# Shaping a minibinder against a Streptomyces nucleic acid-binding protein

The target is a nucleic acid-binding protein from an unclassified Streptomyces. Its site combines a loop and strand region rich in aromatic residues with helices bearing both hydrophobic and basic side chains.

Target sequence: MAATYDFPSDLLAGQEELHQVRAELLALLKRLPWSVEPLDGFSDTGGWRKVERPASPGWTSDEQAEVEKLRQRERELAVFVSGHRFWSEVAPPETVDARMRLKHAHEAPGPDPA

The starting binder is a helical, 84-residue miniprotein: GEKEREKVVKKIAKVIVKFIKFEGPNLSKSEEKLMEEIARIVLRNLSDDKLEEIYFNNKFNPKGISLLQIQEIADEVMEAFAKQ

Predicted starting complex, target first:
Amino acid sequence: MAATYDFPSDLLAGQEELHQVRAELLALLKRLPWSVEPLDGFSDTGGWRKVERPASPGWTSDEQAEVEKLRQRERELAVFVSGHRFWSEVAPPETVDARMRLKHAHEAPGPDPA
Amino acid sequence: GEKEREKVVKKIAKVIVKFIKFEGPNLSKSEEKLMEEIARIVLRNLSDDKLEEIYFNNKFNPKGISLLQIQEIADEVMEAFAKQ
């Protein structure tokens, strides 16, 4: 028997916006260098495995501001979703299931995004 | 070798659980321990290249793509936990 939850509309909307902000963040971060600060390239053999990275020019101030704007919105939405009073109505054994159901509520059956 | 890999697994598993707790389930102490154990299993099953990528990104750019990688693993861990 699959559990179902009647999520409030503001919680559903908040989770949907959180998903969109995170998708936007991922797309942006994939276009940016691997480090915020300018760094020389390196070959690290002192860690668990050999790691090589090219030199990074770092992020421009405009890029840092763009990421921070999205990160701030992400934090606001995450706090709103995680702190919603709906969760006080969910029996403790079901809490993780309920949160996973919310995360998938906006999804229709079908292919995953590429 | 394997001991160093396991240290990385343990470090990242704690990051995973911290992220899960931030997203909001109120976990009992026993649930938290189970969540961490599941996270270690998921991380152990990653390829060496993927695990090192996550570790490196967490170490050198914790506010960048590392958070999205952590979120992705956390979702897998929560899914596995919910199926217990």

All structures and effects on binding here come from computation, not experiment. Each variant is compared with its parent, the best design so far.

## The face against the target's helices

The first variant has proline in place of Glu23, a helix 1 residue that forms salt bridges with target Arg22 and Lys103 and a backbone hydrogen bond to target Arg99. This is predicted to impair binding. No reliable bound structure emerges, plausibly because proline removes the charge and constrains the backbone.

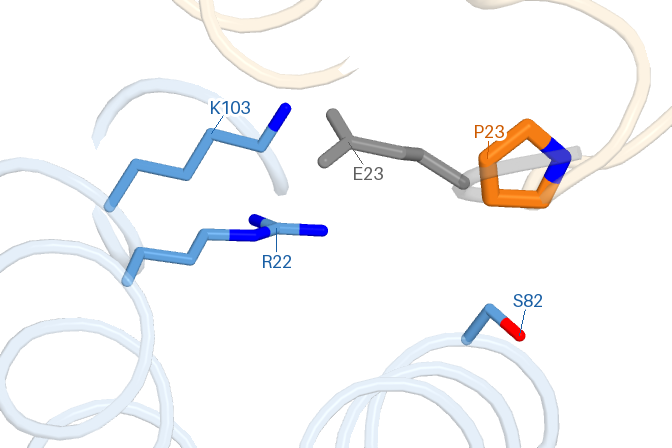
Proline in place of Glu23 near target Arg22, Ser82 and Lys103, with the old side chain gray, the new one orange and target residues blue. Throughout, dashed lines are the polar contacts of just the one model drawn; the text follows the consensus of the predictions, so the two can differ.

Next comes isoleucine in place of Met78, which rests against target Val96 and Met100 from helix 4. The mutation is predicted to be deleterious, and the binder's placement becomes uncertain. A shorter, branched side chain may fit this patch less well than flexible methionine.

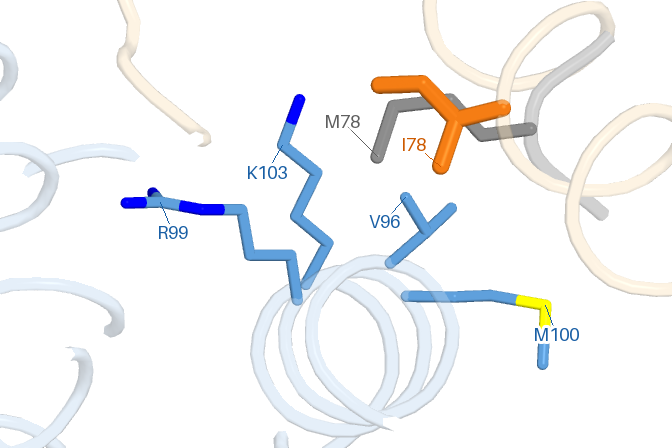
Isoleucine in place of Met78, with target Val96, Arg99, Met100 and Lys103.

Serine in place of Gln71 shortens a helix 4 residue that only grazes target Arg22. It is predicted to be neutral. Serine grazes the same arginine, so there was probably little to lose.

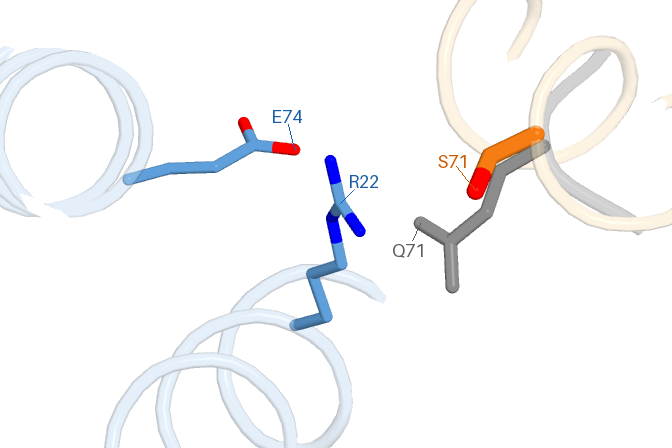
Serine in place of Gln71, near target Arg22 and Glu74.

In helix 1, tyrosine in place of Phe22 adds a hydroxyl to a ring lying against target Ala78. Predicted binding hardly changes. Tyrosine merely brushes target Arg75, suggesting that the original contact contributes little.

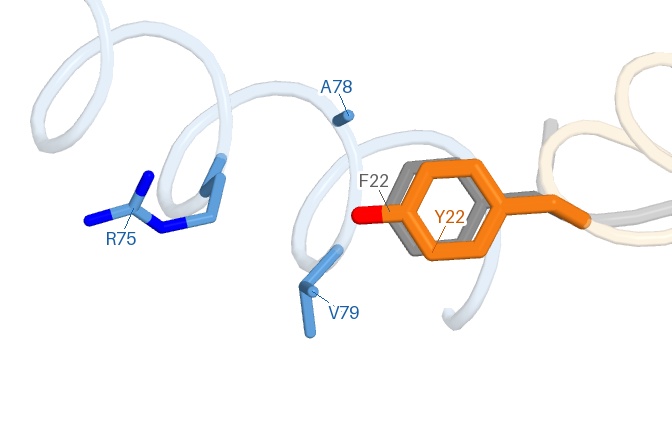
Tyrosine in place of Phe22, with target Arg75, Ala78 and Val79.

Leucine in place of Glu23 revisits the partner of target Arg22, Arg99 and Lys103. It is predicted to impair binding, with no dependable docking arrangement. Since leucine suits helices, lost charge is the simplest explanation shared with proline.

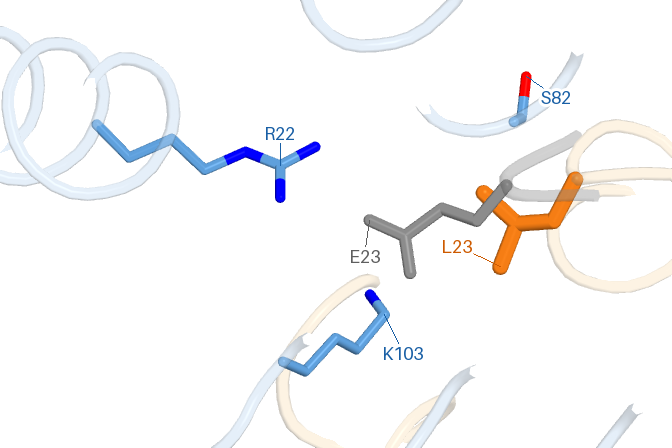
Leucine in place of Glu23, near target Arg22, Ser82 and Lys103.

Isoleucine in place of Leu67 reshapes a helix 4 contact with target Arg71. The predicted effect is neutral. The contact persists, so either branching pattern seems to fit.

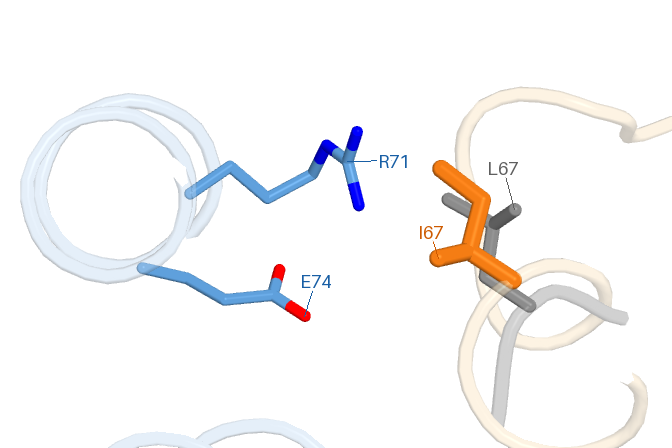
Isoleucine in place of Leu67, beside target Arg71 and Glu74.

## The target's Trp48 loop and the helical face

One variant combines alanine in place of Arg5, which leans on target Trp48 from helix 1, with lysine in place of Gln71, a glancing neighbor of target Arg22. The pair is predicted to be deleterious, leaving no trustworthy complex. Lost tryptophan packing or repulsion between lysine and arginine could be responsible.

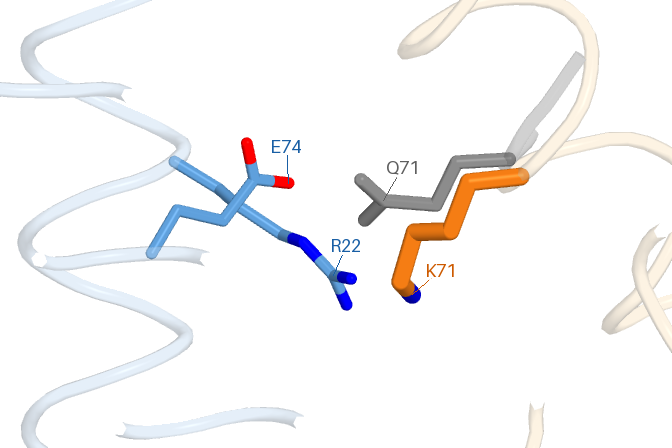
Lysine in place of Gln71, near target Arg22 and Glu74.

Another has lysine in place of Asp49, helix 3's salt-bridge partner for target Arg49, and isoleucine in place of Leu68, which meets target Leu25 and Leu26 from helix 4. Together they are predicted to be neutral. The bridge disappears and isoleucine retains only target Leu26, losses that this parent apparently tolerates.

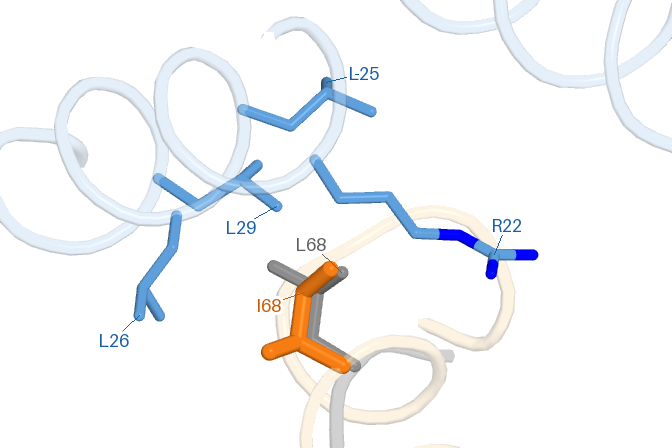
Isoleucine in place of Leu68, with target Arg22, Leu25, Leu26 and Leu29.

Phenylalanine in place of Leu51, which contacts target Trp48 from helix 3, accompanies methionine in place of Asp75, which pairs with target Lys103 from helix 4. This is predicted to impair binding severely, and the binder cannot be placed reliably. Crowding at the tryptophan and loss of the salt bridge are both plausible causes.

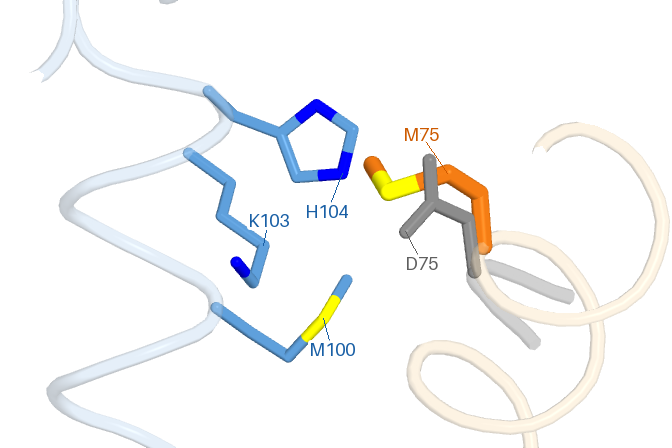
Methionine in place of Asp75, near target Met100, Lys103 and His104.

The next variant has aspartate in place of Glu23, amid target Arg22, Arg99 and Lys103, and phenylalanine in place of Leu67, against target Arg71. It is predicted to be neutral. Aspartate forms salt bridges with each of its basic neighbors, while phenylalanine touches target Arg22, Arg71 and Glu74. Charge seems to matter more than length at binder position 23, and extra contacts need not bring a gain.

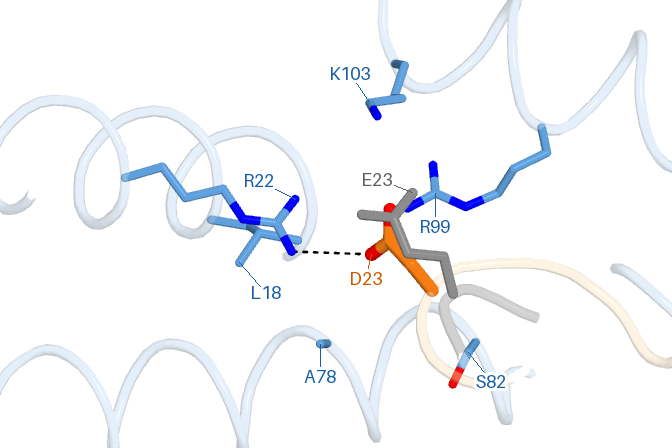
Aspartate in place of Glu23, with target residues including Arg22, Arg99 and Lys103.

Asparagine in place of Asp48 alters a helix 3 residue that lies against target Trp48 and Arg49, forming a salt bridge with the latter. Predicted binding stays level. Packing survives without the bridge, so this charge appears dispensable.

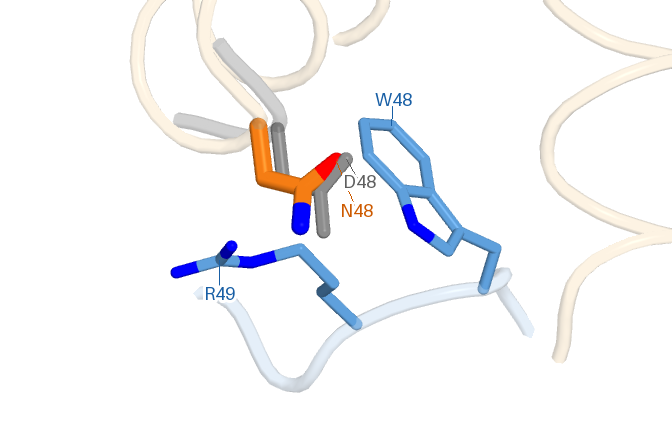
Asparagine in place of Asp48, beside target Trp48 and Arg49.

## Along the binder's helix 4

Aspartate in place of Glu79 shortens a side chain that skims target Met100 and His104. The mutation is predicted to improve binding and is carried forward. Aspartate sits against that histidine and hydrogen-bonds to it, probably because the shorter chain positions its carboxylate better.

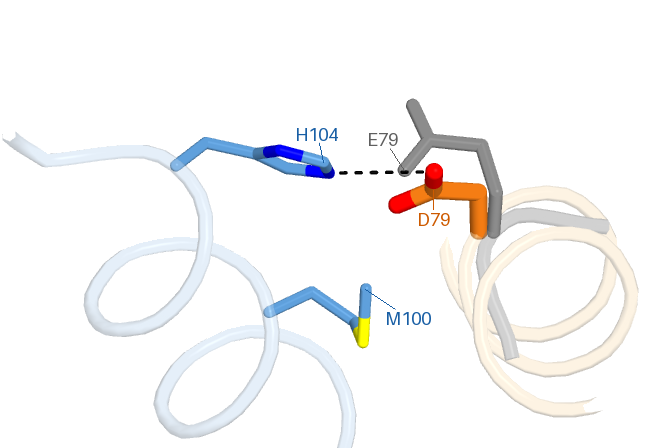
Aspartate in place of Glu79, with target Met100 and His104.

Isoleucine in place of Leu68 now appears alone, in a parent whose leucine touches target Arg22, Leu25 and Leu26. It is predicted to be deleterious. Isoleucine keeps the leucine contacts but loses the arginine. The earlier parent lacked that contact, which may explain the neutral result there, although that variant also carried another mutation.

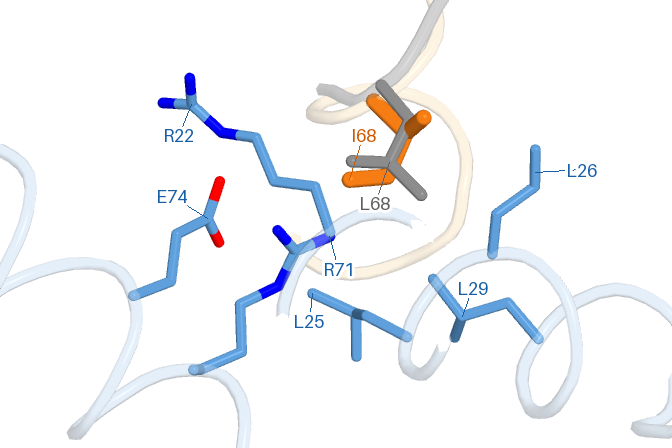
Isoleucine in place of Leu68, with target residues including Arg22, Leu25 and Leu26.

## The binder's loops and their surroundings

Lysine in place of Asn57 changes a helix 3 residue with no persistent target contact. It is predicted to be strongly deleterious. Lysine finds no lasting partner either, but the interface shifts: despite some new contacts, binder Val8, Lys63 and Ile65 lose their interactions with target Trp48, Arg71 and Leu26, respectively. The effect is presumably indirect.

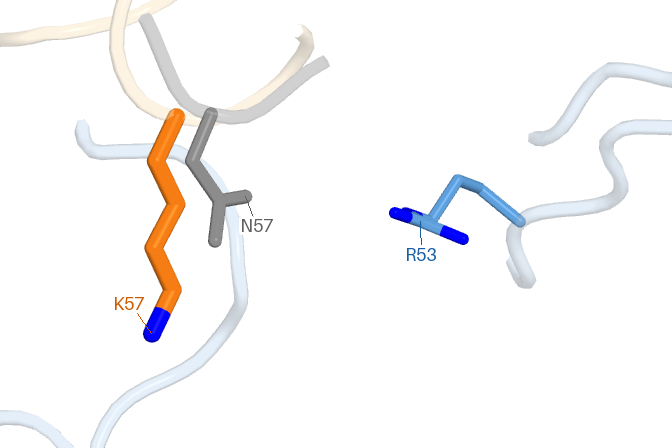
Lysine in place of Asn57, near target Arg53.

Two loop mutations come together: asparagine in place of Gly24, which lightly touches target Ser82 and Arg99, and asparagine in place of Lys63, which makes a backbone hydrogen bond to target Arg71. The pair is predicted to be beneficial, and both enter the parent.

Binder Asn63 keeps that bond and nestles against target Trp34 and Trp59, while binder Asn24 makes only light contacts. Binder Pro62 gains packing with target Trp34 and Ser35, and binder Met35 with target Val96, although the bridge from binder Glu23 to target Arg22 is among the losses. A closer fit at the tryptophans may explain the gain, but neither mutation is tested alone.

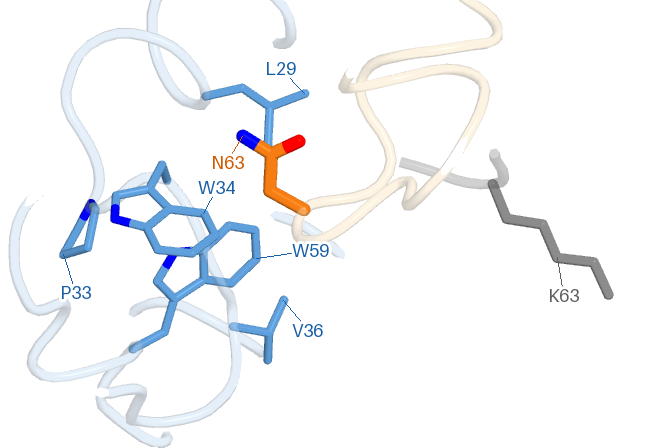
Asparagine in place of Lys63, with the old binder overlaid on the new pose near target Trp34, Val36 and Trp59.

Arginine in place of Asp49 and serine in place of Asp75 change the salt-bridge partners of target Arg49 and Lys103, respectively. The combination is predicted to impair binding greatly. Both bridges vanish, and binder Pro62 loses its hold on target Trp34, Ser35 and Val36. Suspicion falls on binder position 75, since a positive residue at 49 was tolerated earlier, but this remains an inference.

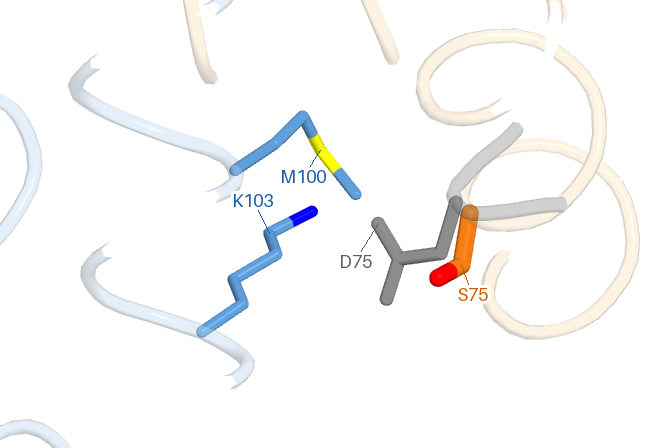
Serine in place of Asp75, near target Met100 and Lys103.

Threonine in place of Val15 introduces a hydroxyl at a helix 1 position without a stable target contact. It is predicted to improve binding and is kept. Threonine does not engage the target either, but hydrogen bonds appear from binder Asp48 to target Arg49 and from binder Asn63 to the backbone of target Trp34. A subtle repositioning is possible, though the contacts do not show how.

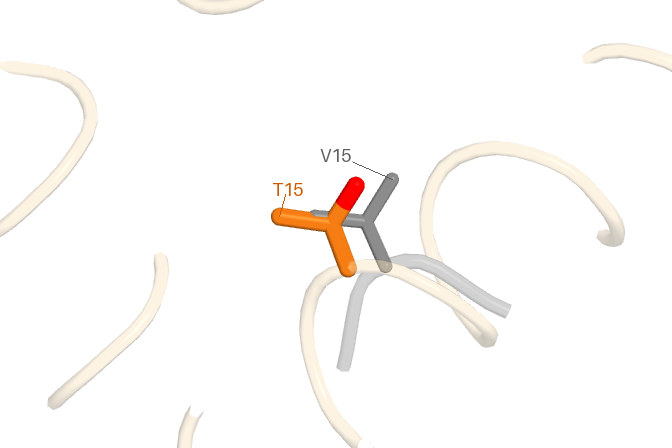
Threonine in place of Val15, with no target residue close enough to draw.

Alanine in place of Val8, which touches target Trp48 from helix 1, is paired with aspartate in place of Asn26, a loop residue without a regular target partner. The variant is predicted to be deleterious. Alanine still reaches the tryptophan, and aspartate gains packing with target Thr95 and a salt bridge with target Arg99. However, binder Asp75 and Met78 lose packing with target Lys103 and Val96, respectively, which may outweigh those additions.

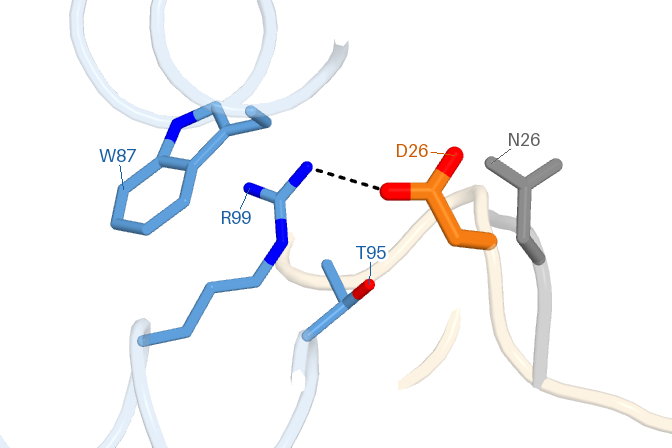
Aspartate in place of Asn26, with target Trp87, Thr95 and Arg99.

## The whole interface

The best design has threonine in place of Val15, asparagine in place of both Gly24 and Lys63, and aspartate in place of Glu79. It is predicted to bind far better than the start, with a confidently modelled interface.

Final sequence: GEKEREKVVKKIAKTIVKFIKFENPNLSKSEEKLMEEIARIVLRNLSDDKLEEIYFNNKFNPNGISLLQIQEIADEVMDAFAKQ

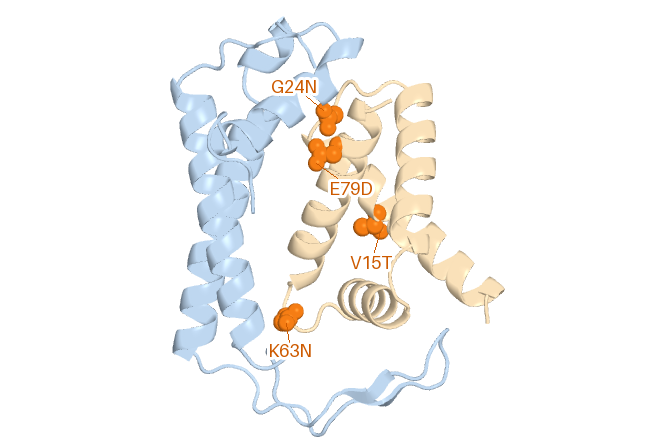
The final complex, with the target pale blue, the binder pale orange and side chains that differ from the start as orange spheres.

Against the target's helices, the predictions favor an acid at binder position 23 and probably aspartate at 75, both facing target Lys103. They also favor aspartate at 79 for target His104, methionine at 78 for target Val96 and Met100, and leucine at 68 for target Arg22, Leu25 and Leu26.

On the aromatic side, the favored model surrounds target Trp48 with binder residues including Arg5, Val8 and Leu51. It covers target Trp34 with binder Phe56, Pro62 and Asn63, although the first two were never varied. The binder's Asn24 and Asn63 are favored as a pair, and its Thr15 seems to help indirectly.

The predictions argue against proline or leucine at binder position 23, isoleucine at 78 (or at 68 once Asp79 is present), and lysine at 57. They also discourage combinations that remove binder Asp75, or that add a salt bridge elsewhere while loosening helix 4's packing against the target.